User: The target is a bacterial ATP-grasp fold RimK-type domain-containing protein.

Target sequence: MKEAGLPFPHTWSFPSLENVLGQHGVLSTLRFPLMIKSRYSHRGDVVDKVHNVEQLRALAGQWSHEPFILQEFAHGDGWDIKLWVIDQQSFAARRRTPLDANVPTEDFPIPREKLPSAWRSIALEIGRVFNLRLYGVDLIMAQQGPLIVDVNSFPGFRVVAGAEGALISLIERLVEERQVAV

Starting minibinder: MTRKELIRKRAKELLADPETAKEVAKHKKKPGNDLEDVVEVVAEFYEKQEEKLSPEGIYEKLNQ

Co-folded model of the target and the binder:
């Protein structure tokens, strides 16, 4: 059941930006700011924050024909939690949420023995629900608890101690599985 | 650049990481697995996973 184990912000999905701009009733119910996300940009995921309908219209020329989602913008406690999952092994770091685009943020690894079980459970359940084996999860700590603000298939692993071995083991299994699937 | 080309580029970048390359080189001693075959396996894996995380896929899962 989708809401039992996965704390997502309220989310809408549309087949195109033109589609949502033509749905008068939907537009009138949107509460800004919103996060907008698409998977079809040449840089991978497109993630942006829109503050009003005019900003939403301005994006139409870039990806008017691409599927996308809108998601409630969630206010955290100033920290992002970065989770990496490699074939059911979890790794984590905290990252200061940037308040100023000119202020760099740095990852502070969370030792595996100190990773809260609730966060580990959220991360693993995402893999079960979406049938994923290699992914990243971004959480924020909102007033009502942890919220999932991103799930991505191209996480960066070089800054996470121990992840290299898990990644190699996954690659080995993928190669073996392809040979068996013949 | 097409989406498939981007995914393949990302798979090559993952396998070009020095620590990953060392471990893959150890496993290339097995018959039938050269580096390009491994890149293709990883790229296909990424493609399948990305389809599950598309906006349509996310919406479908959230409504189950």
């Amino acid at each position: 059941m989708k809401e039992a184990g996965l704390p997502f912000p309220h989310t809408w999905s549309f087949p195109s930006l033109e589609n949502v701009l033509g749905q008068h009733g939907v537009l009138s119910t949107l509460r800004f700011p919103l996060m907008i996300k698409s998977r079809y940009s040449h840089r991978g995921d497109v993630v942006d924050k829109v503050h009003n309908v005019e900003q939403l219209r301005a994006l139409a020329g870039q990806w008017s024909h691409e599927p996308f989602i809108l998601q409630e913008f969630a206010h955290g406690d100033g920290w992002d939690i970065k989770l990496w999952v490699i074939d059911q092994q979890s790794f984590a770091a905290r990252r200061r949420t940037p308040l100023d685009a000119n202020v760099p943020t740095e990852d502070f690894p969370i030792p595996r023995e100190k990773l809260p079980s609730a966060w580990r459970s959220i991360a693993l359940e995402i893999g079960r629900v979406f049938n994923l084996r290699l992914y990243g999860v971004d959480l924020i700590m909102a007033q009502q608890g942890p919220l999932i603000v991103d799930v991505n298939s191209f996480p960066g692993f070089r800054v996470v101690a121990g992840a290299e071995g898990a990644l190699i083991s996954l690659i080995e299994r993928l190669v073996e599985e392809r040979q068996v699937a013949v | 650049m097409t989406r498939k080309e981007l995914i393949r580029k990302r798979a090559k970048e993952l396998l070009a990481d020095p620590e990953t390359a060392k471990e893959v080189a150890k496993h290339k001693k097995k018959p039938g697995n050269d580096l390009e075959d491994v890149v293709e396996v990883v790229a296909e894996f990424y493609e399948k996973q990305e389809e599950k995380l598309s906006p349509e896929g996310i919406y479908e899962k959230l409504n189950q």

Expert: Every structure and binding outcome here is computed rather than measured.

User: In the first trial, is a binder with E40Q, Q49Y and Y59I stronger or weaker than the starting design?

Expert: Much weaker, by prediction, with no reliable pose. Binder Q49 originally hydrogen-bonds to the backbone of target R133 and L134, which a bulky tyrosine may be unable to do. The effects of the three replacements cannot be separated, and the start remains the running best.

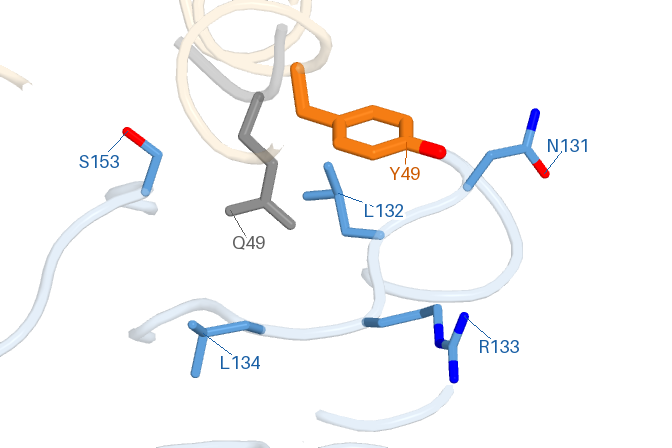
Q49Y near target L132, R133 and L134, with the old side chain gray, the new one orange and the target blue. The close-ups each come from a single predicted structure, whose polar contacts are dashed; the description keeps to bonds found in a majority of the models.

User: If we introduce K52M, should we expect improvement?

Expert: No, expect no meaningful change, so it is dropped. The lysine in helix 3 hydrogen-bonds to target N131's backbone, while methionine only grazes that loop. The bond appears dispensable.

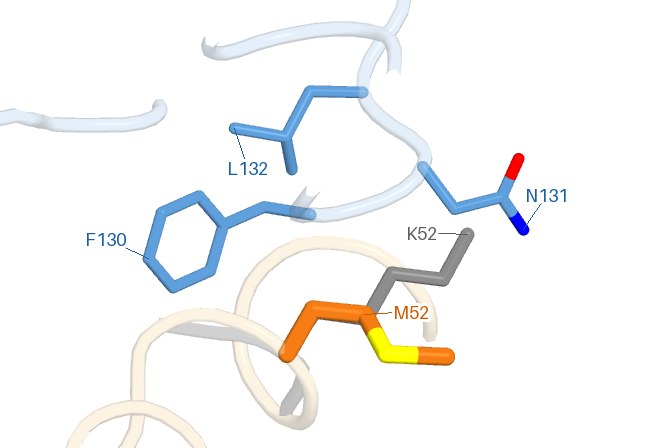
K52M beside target F130, N131 and L132.

User: With R3L, E19D and L53M, is the complex more or less stable?

Expert: Less stable, as modelled, with no dependable pose, so we discard them. Binder R3 and E19 hardly meet the target, whereas L53 nestles against its L132, V151, N152 and S153. Disturbing that fit is a plausible but unproven cause.

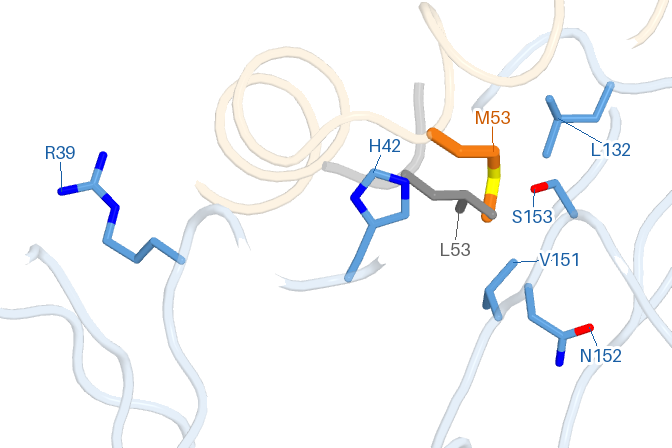
L53M among target L132, V151, N152 and S153.

User: Is the R3Q variant stronger or weaker than the running best?

Expert: Neither: it is predicted to be about on par and is not kept. In helix 1, arginine only brushes target R39, G44 and D45, and glutamine only brushes H42, so little seems at stake in this pose.

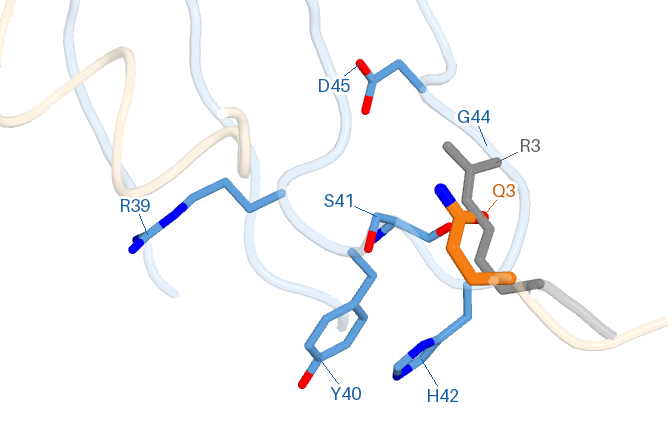
R3Q near target R39, H42, G44 and D45.

User: Should we expect F45L to improve the binder?

Expert: Yes, improvement is expected, making this the running best. In helix 3, phenylalanine touches target R133, L134, L170 and L174, while leucine keeps only R133 and L174. The smaller side chain may let the helix settle differently, as binder V38 now reaches target I171 and binder E50 reaches F154.

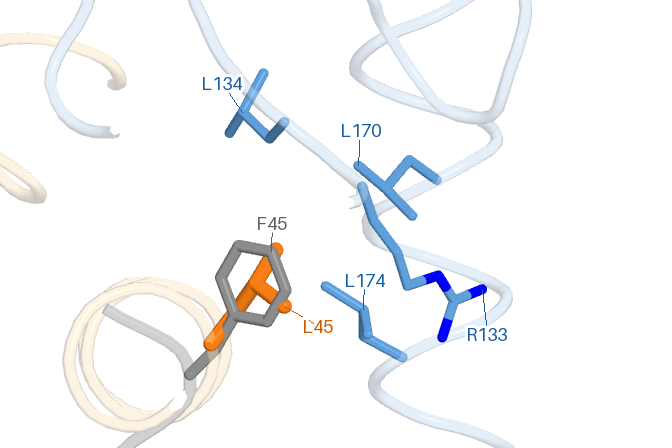
F45L against target R133, L134, L170 and L174.

User: Would T20V, V41I and L62I make the complex more or less stable?

Expert: More stable, according to the prediction, and all three carry forward. Threonine 20 in helix 2 skims the target, whereas nonpolar valine rests on its L167 and I168. Binder I41 retains target L174, V175 and R178, and binder I62 retains F8 and T11. Better hydrophobic fit may explain the gain, though no replacement is isolated.

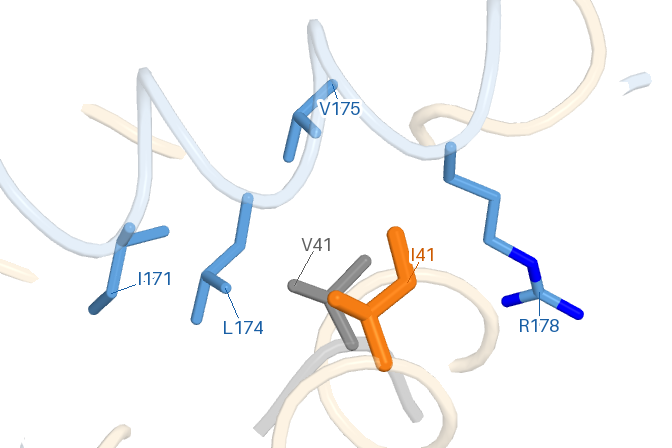
V41I beside target L174, V175 and R178.

User: Is R3I stronger or weaker than the running best?

Expert: Weaker, by prediction, so arginine stays. Binder R3 now forms a salt bridge with target D45 and lies against R39, despite their like charges. Isoleucine makes no lasting contact, suggesting that arginine matters more in this pose than it did when R3Q was tried.

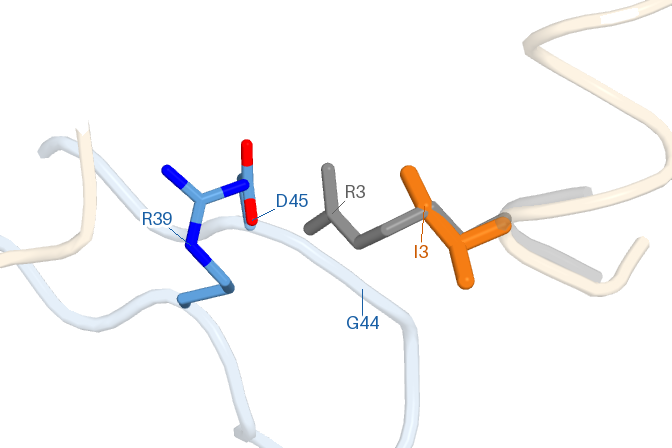
R3I near target R39, G44 and D45.

User: Should we expect improvement from L14N, I41V and L45S?

Expert: No, expect little change, and none is kept. Binder L14 lies against target F157 and L167, while asparagine hydrogen-bonds to the backbone of P155 and F157. Valine 41 keeps the same partners, but serine 45 loses target R133 and scarcely reaches L174. New polar bonds may offset lost packing.

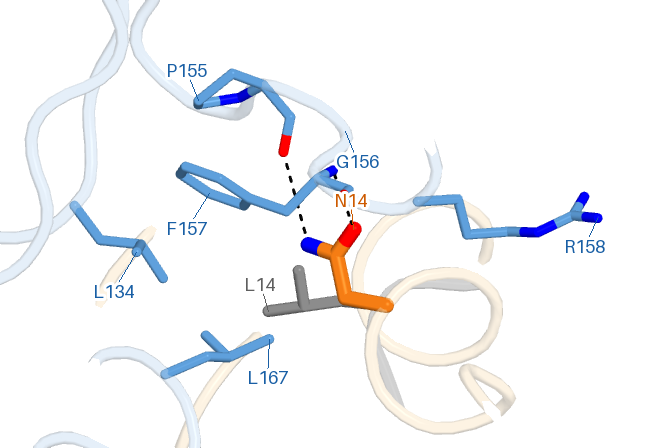
L14N near target P155, F157 and L167.

User: With E50P, is the complex more or less stable?

Expert: Far less stable in the prediction, with no trustworthy pose, so E50 stays. This glutamate forms a salt bridge with target R39 and hydrogen-bonds to S153. Proline removes those side-chain interactions and probably distorts helix 3.

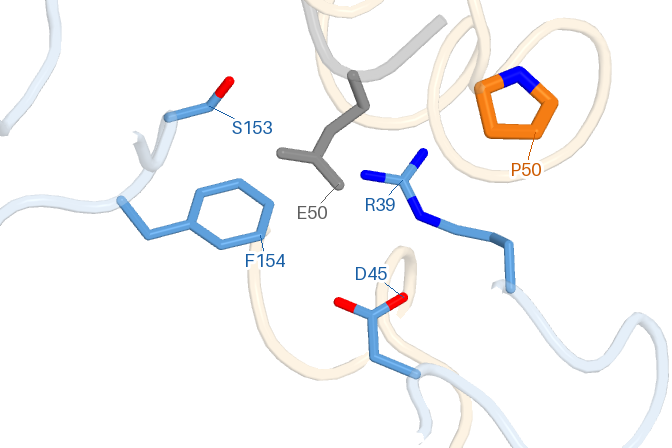
E50P laid onto the earlier design's pose, near target R39, D45, S153 and F154.

User: Is a variant with R3D, Y46G and E51Q stronger or weaker?

Expert: Much weaker, as computed, and it is set aside. Aspartate 3 loses the salt bridge to target D45 and could repel it. Glycine 46 gives up most of tyrosine's packing on target L134, S153 and F154, and may loosen the helix. Position 51 contributes little contact either way, but binder E50 also loses target R39. Any of these losses could matter.

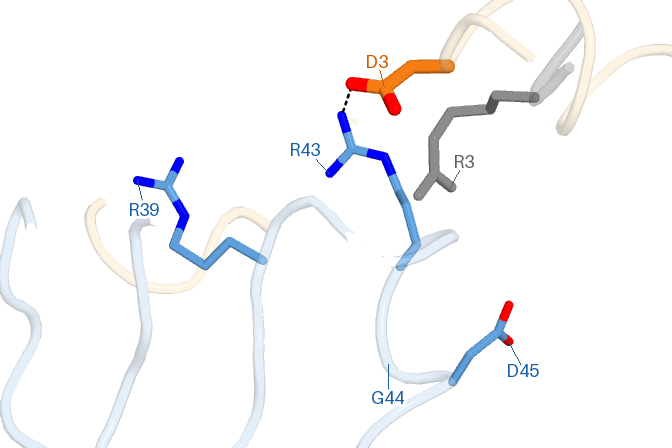
R3D near target R39, R43 and D45.

User: If we introduce D17M, should the binder improve?

Expert: Yes, a gain is expected, and it becomes the running best. The aspartate, in the loop after helix 1, sits near the like-charged target E164. Methionine lies against target F157 and L167, probably exchanging repulsion for hydrophobic contact.

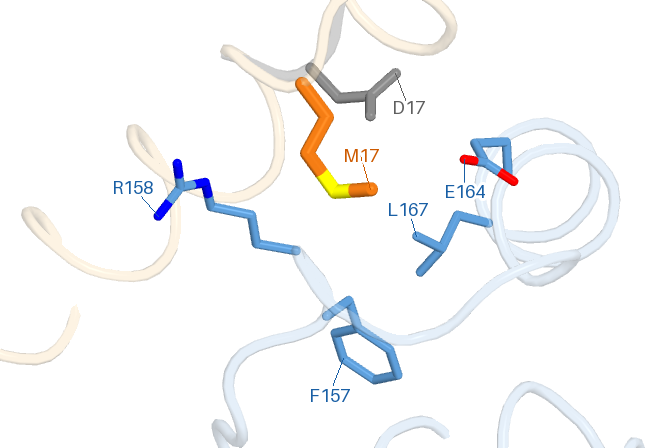
D17M among target F157, E164 and L167.

User: Would R3H, E23L and P55V leave the complex more or less stable?

Expert: Less stable, by prediction, so none carries forward. Histidine 3 loses the bridge to target D45, and binder E50 loses its bridge to R39. At the start of helix 4, valine 55 trades proline's contacts with target K37 and R39 for F68. Leucine 23 adds packing on target I171 and E172, apparently too little to compensate.

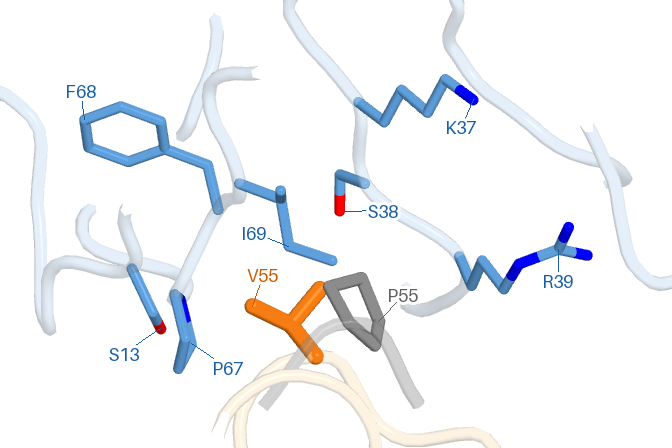
P55V near target K37, S38, R39, F68 and I69.

User: Is the L53Q, S54W and P55S variant stronger or weaker?

Expert: It is predicted to be weaker and is dropped. Glutamine 53 hydrogen-bonds to target V151 and S153 but loses leucine's packing on F130 and L132. Tryptophan 54 leans on target R39, which serine only grazes, while serine 55 loses proline's steady contacts. The lost nonpolar packing may outweigh these additions.

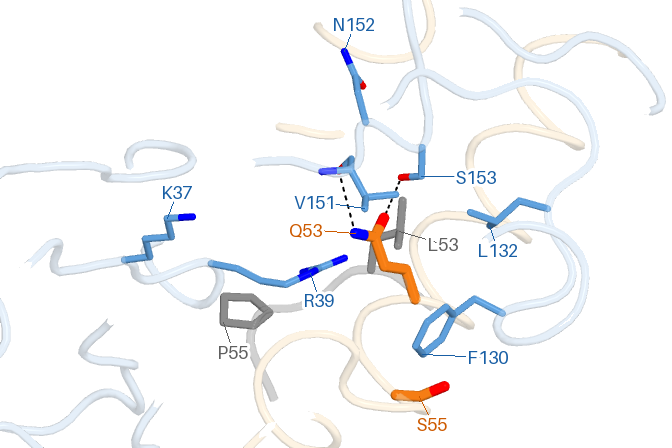
L53Q and P55S near target K37, R39, F130, L132, V151 and S153.

User: Should we expect L6Y, E23A and H27M to help?

Expert: Yes, improvement is expected, giving a new running best. Tyrosine 6, like leucine, rests on target F154. Alanine 23 keeps target I168 while removing a negative charge near E172. Methionine 27 lies against target I171 and E172, where histidine hardly makes contact. Less repulsion and more packing could both contribute.

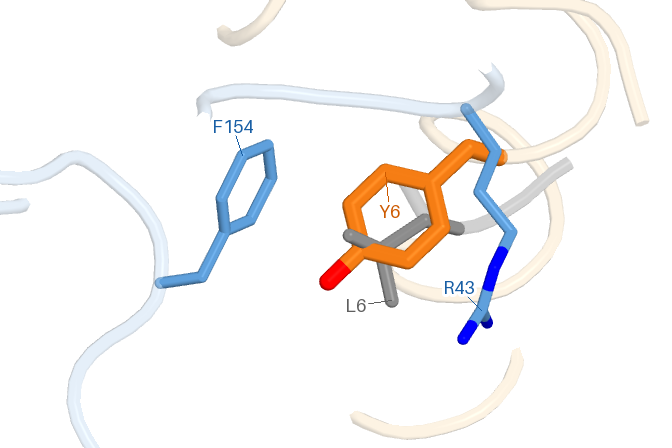
L6Y near target R43 and F154.

User: With L14R, E44K and E51V, is the complex more or less stable?

Expert: Far less stable, as modelled, so they are rejected. Arginine 14 still touches target F157 and L167 but puts a charge on that hydrophobic patch. Lysine 44 loses glutamate's salt bridge to target R178, and position 51 goes from marginal contact to nothing steady. Either of the new positive charges could be responsible.

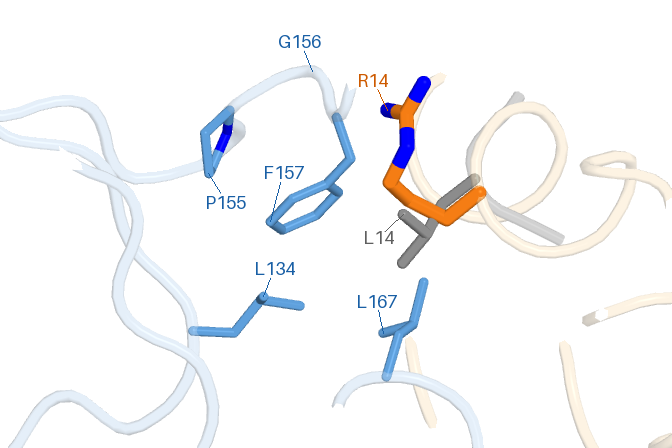
L14R beside target F157 and L167.

User: Which design is best overall, and what does this target want?

Expert: The best carries L6Y, D17M, T20V, E23A, H27M, V41I, F45L and L62I. It is predicted to bind far better than the start, with a confidently modelled interface.

Final sequence: MTRKEYIRKRAKELLAMPEVAKAVAKMKKKPGNDLEDVVEIVAELYEKQEEKLSPEGIYEKINQ

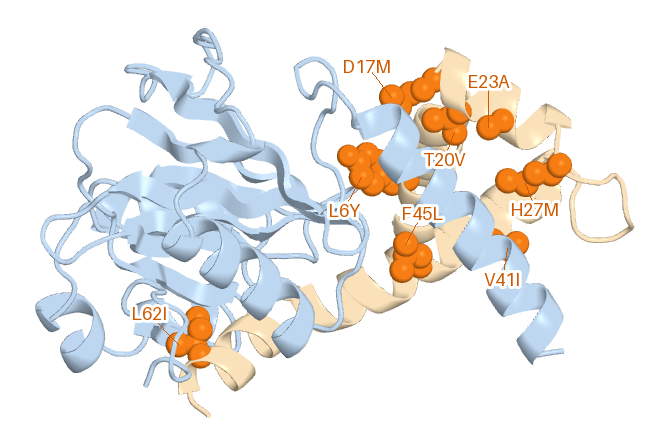
The final complex, with the target pale blue, the binder pale orange and side chains that differ from the start as orange spheres.

The predictions favor nonpolar binder residues at 17, 20, 23, 27 and 41, along target F157 and the helix spanning L167 to R178. Methionine at 17 and leucine over phenylalanine at 45 have the most direct support, each being tested alone. Position 14 takes leucine or, in one combination, asparagine.

They also favor keeping binder R3, E44 and E50 opposite target D45, R178 and R39, along with Q49 for backbone hydrogen bonds and Y46, L53 and P55 for close packing, although much of that evidence comes from combined replacements. They argue for avoiding proline at 50, an acid at 17 and, less certainly, glycine at 46, positive charge at 14 or 44, and polar residues at 53 and 55.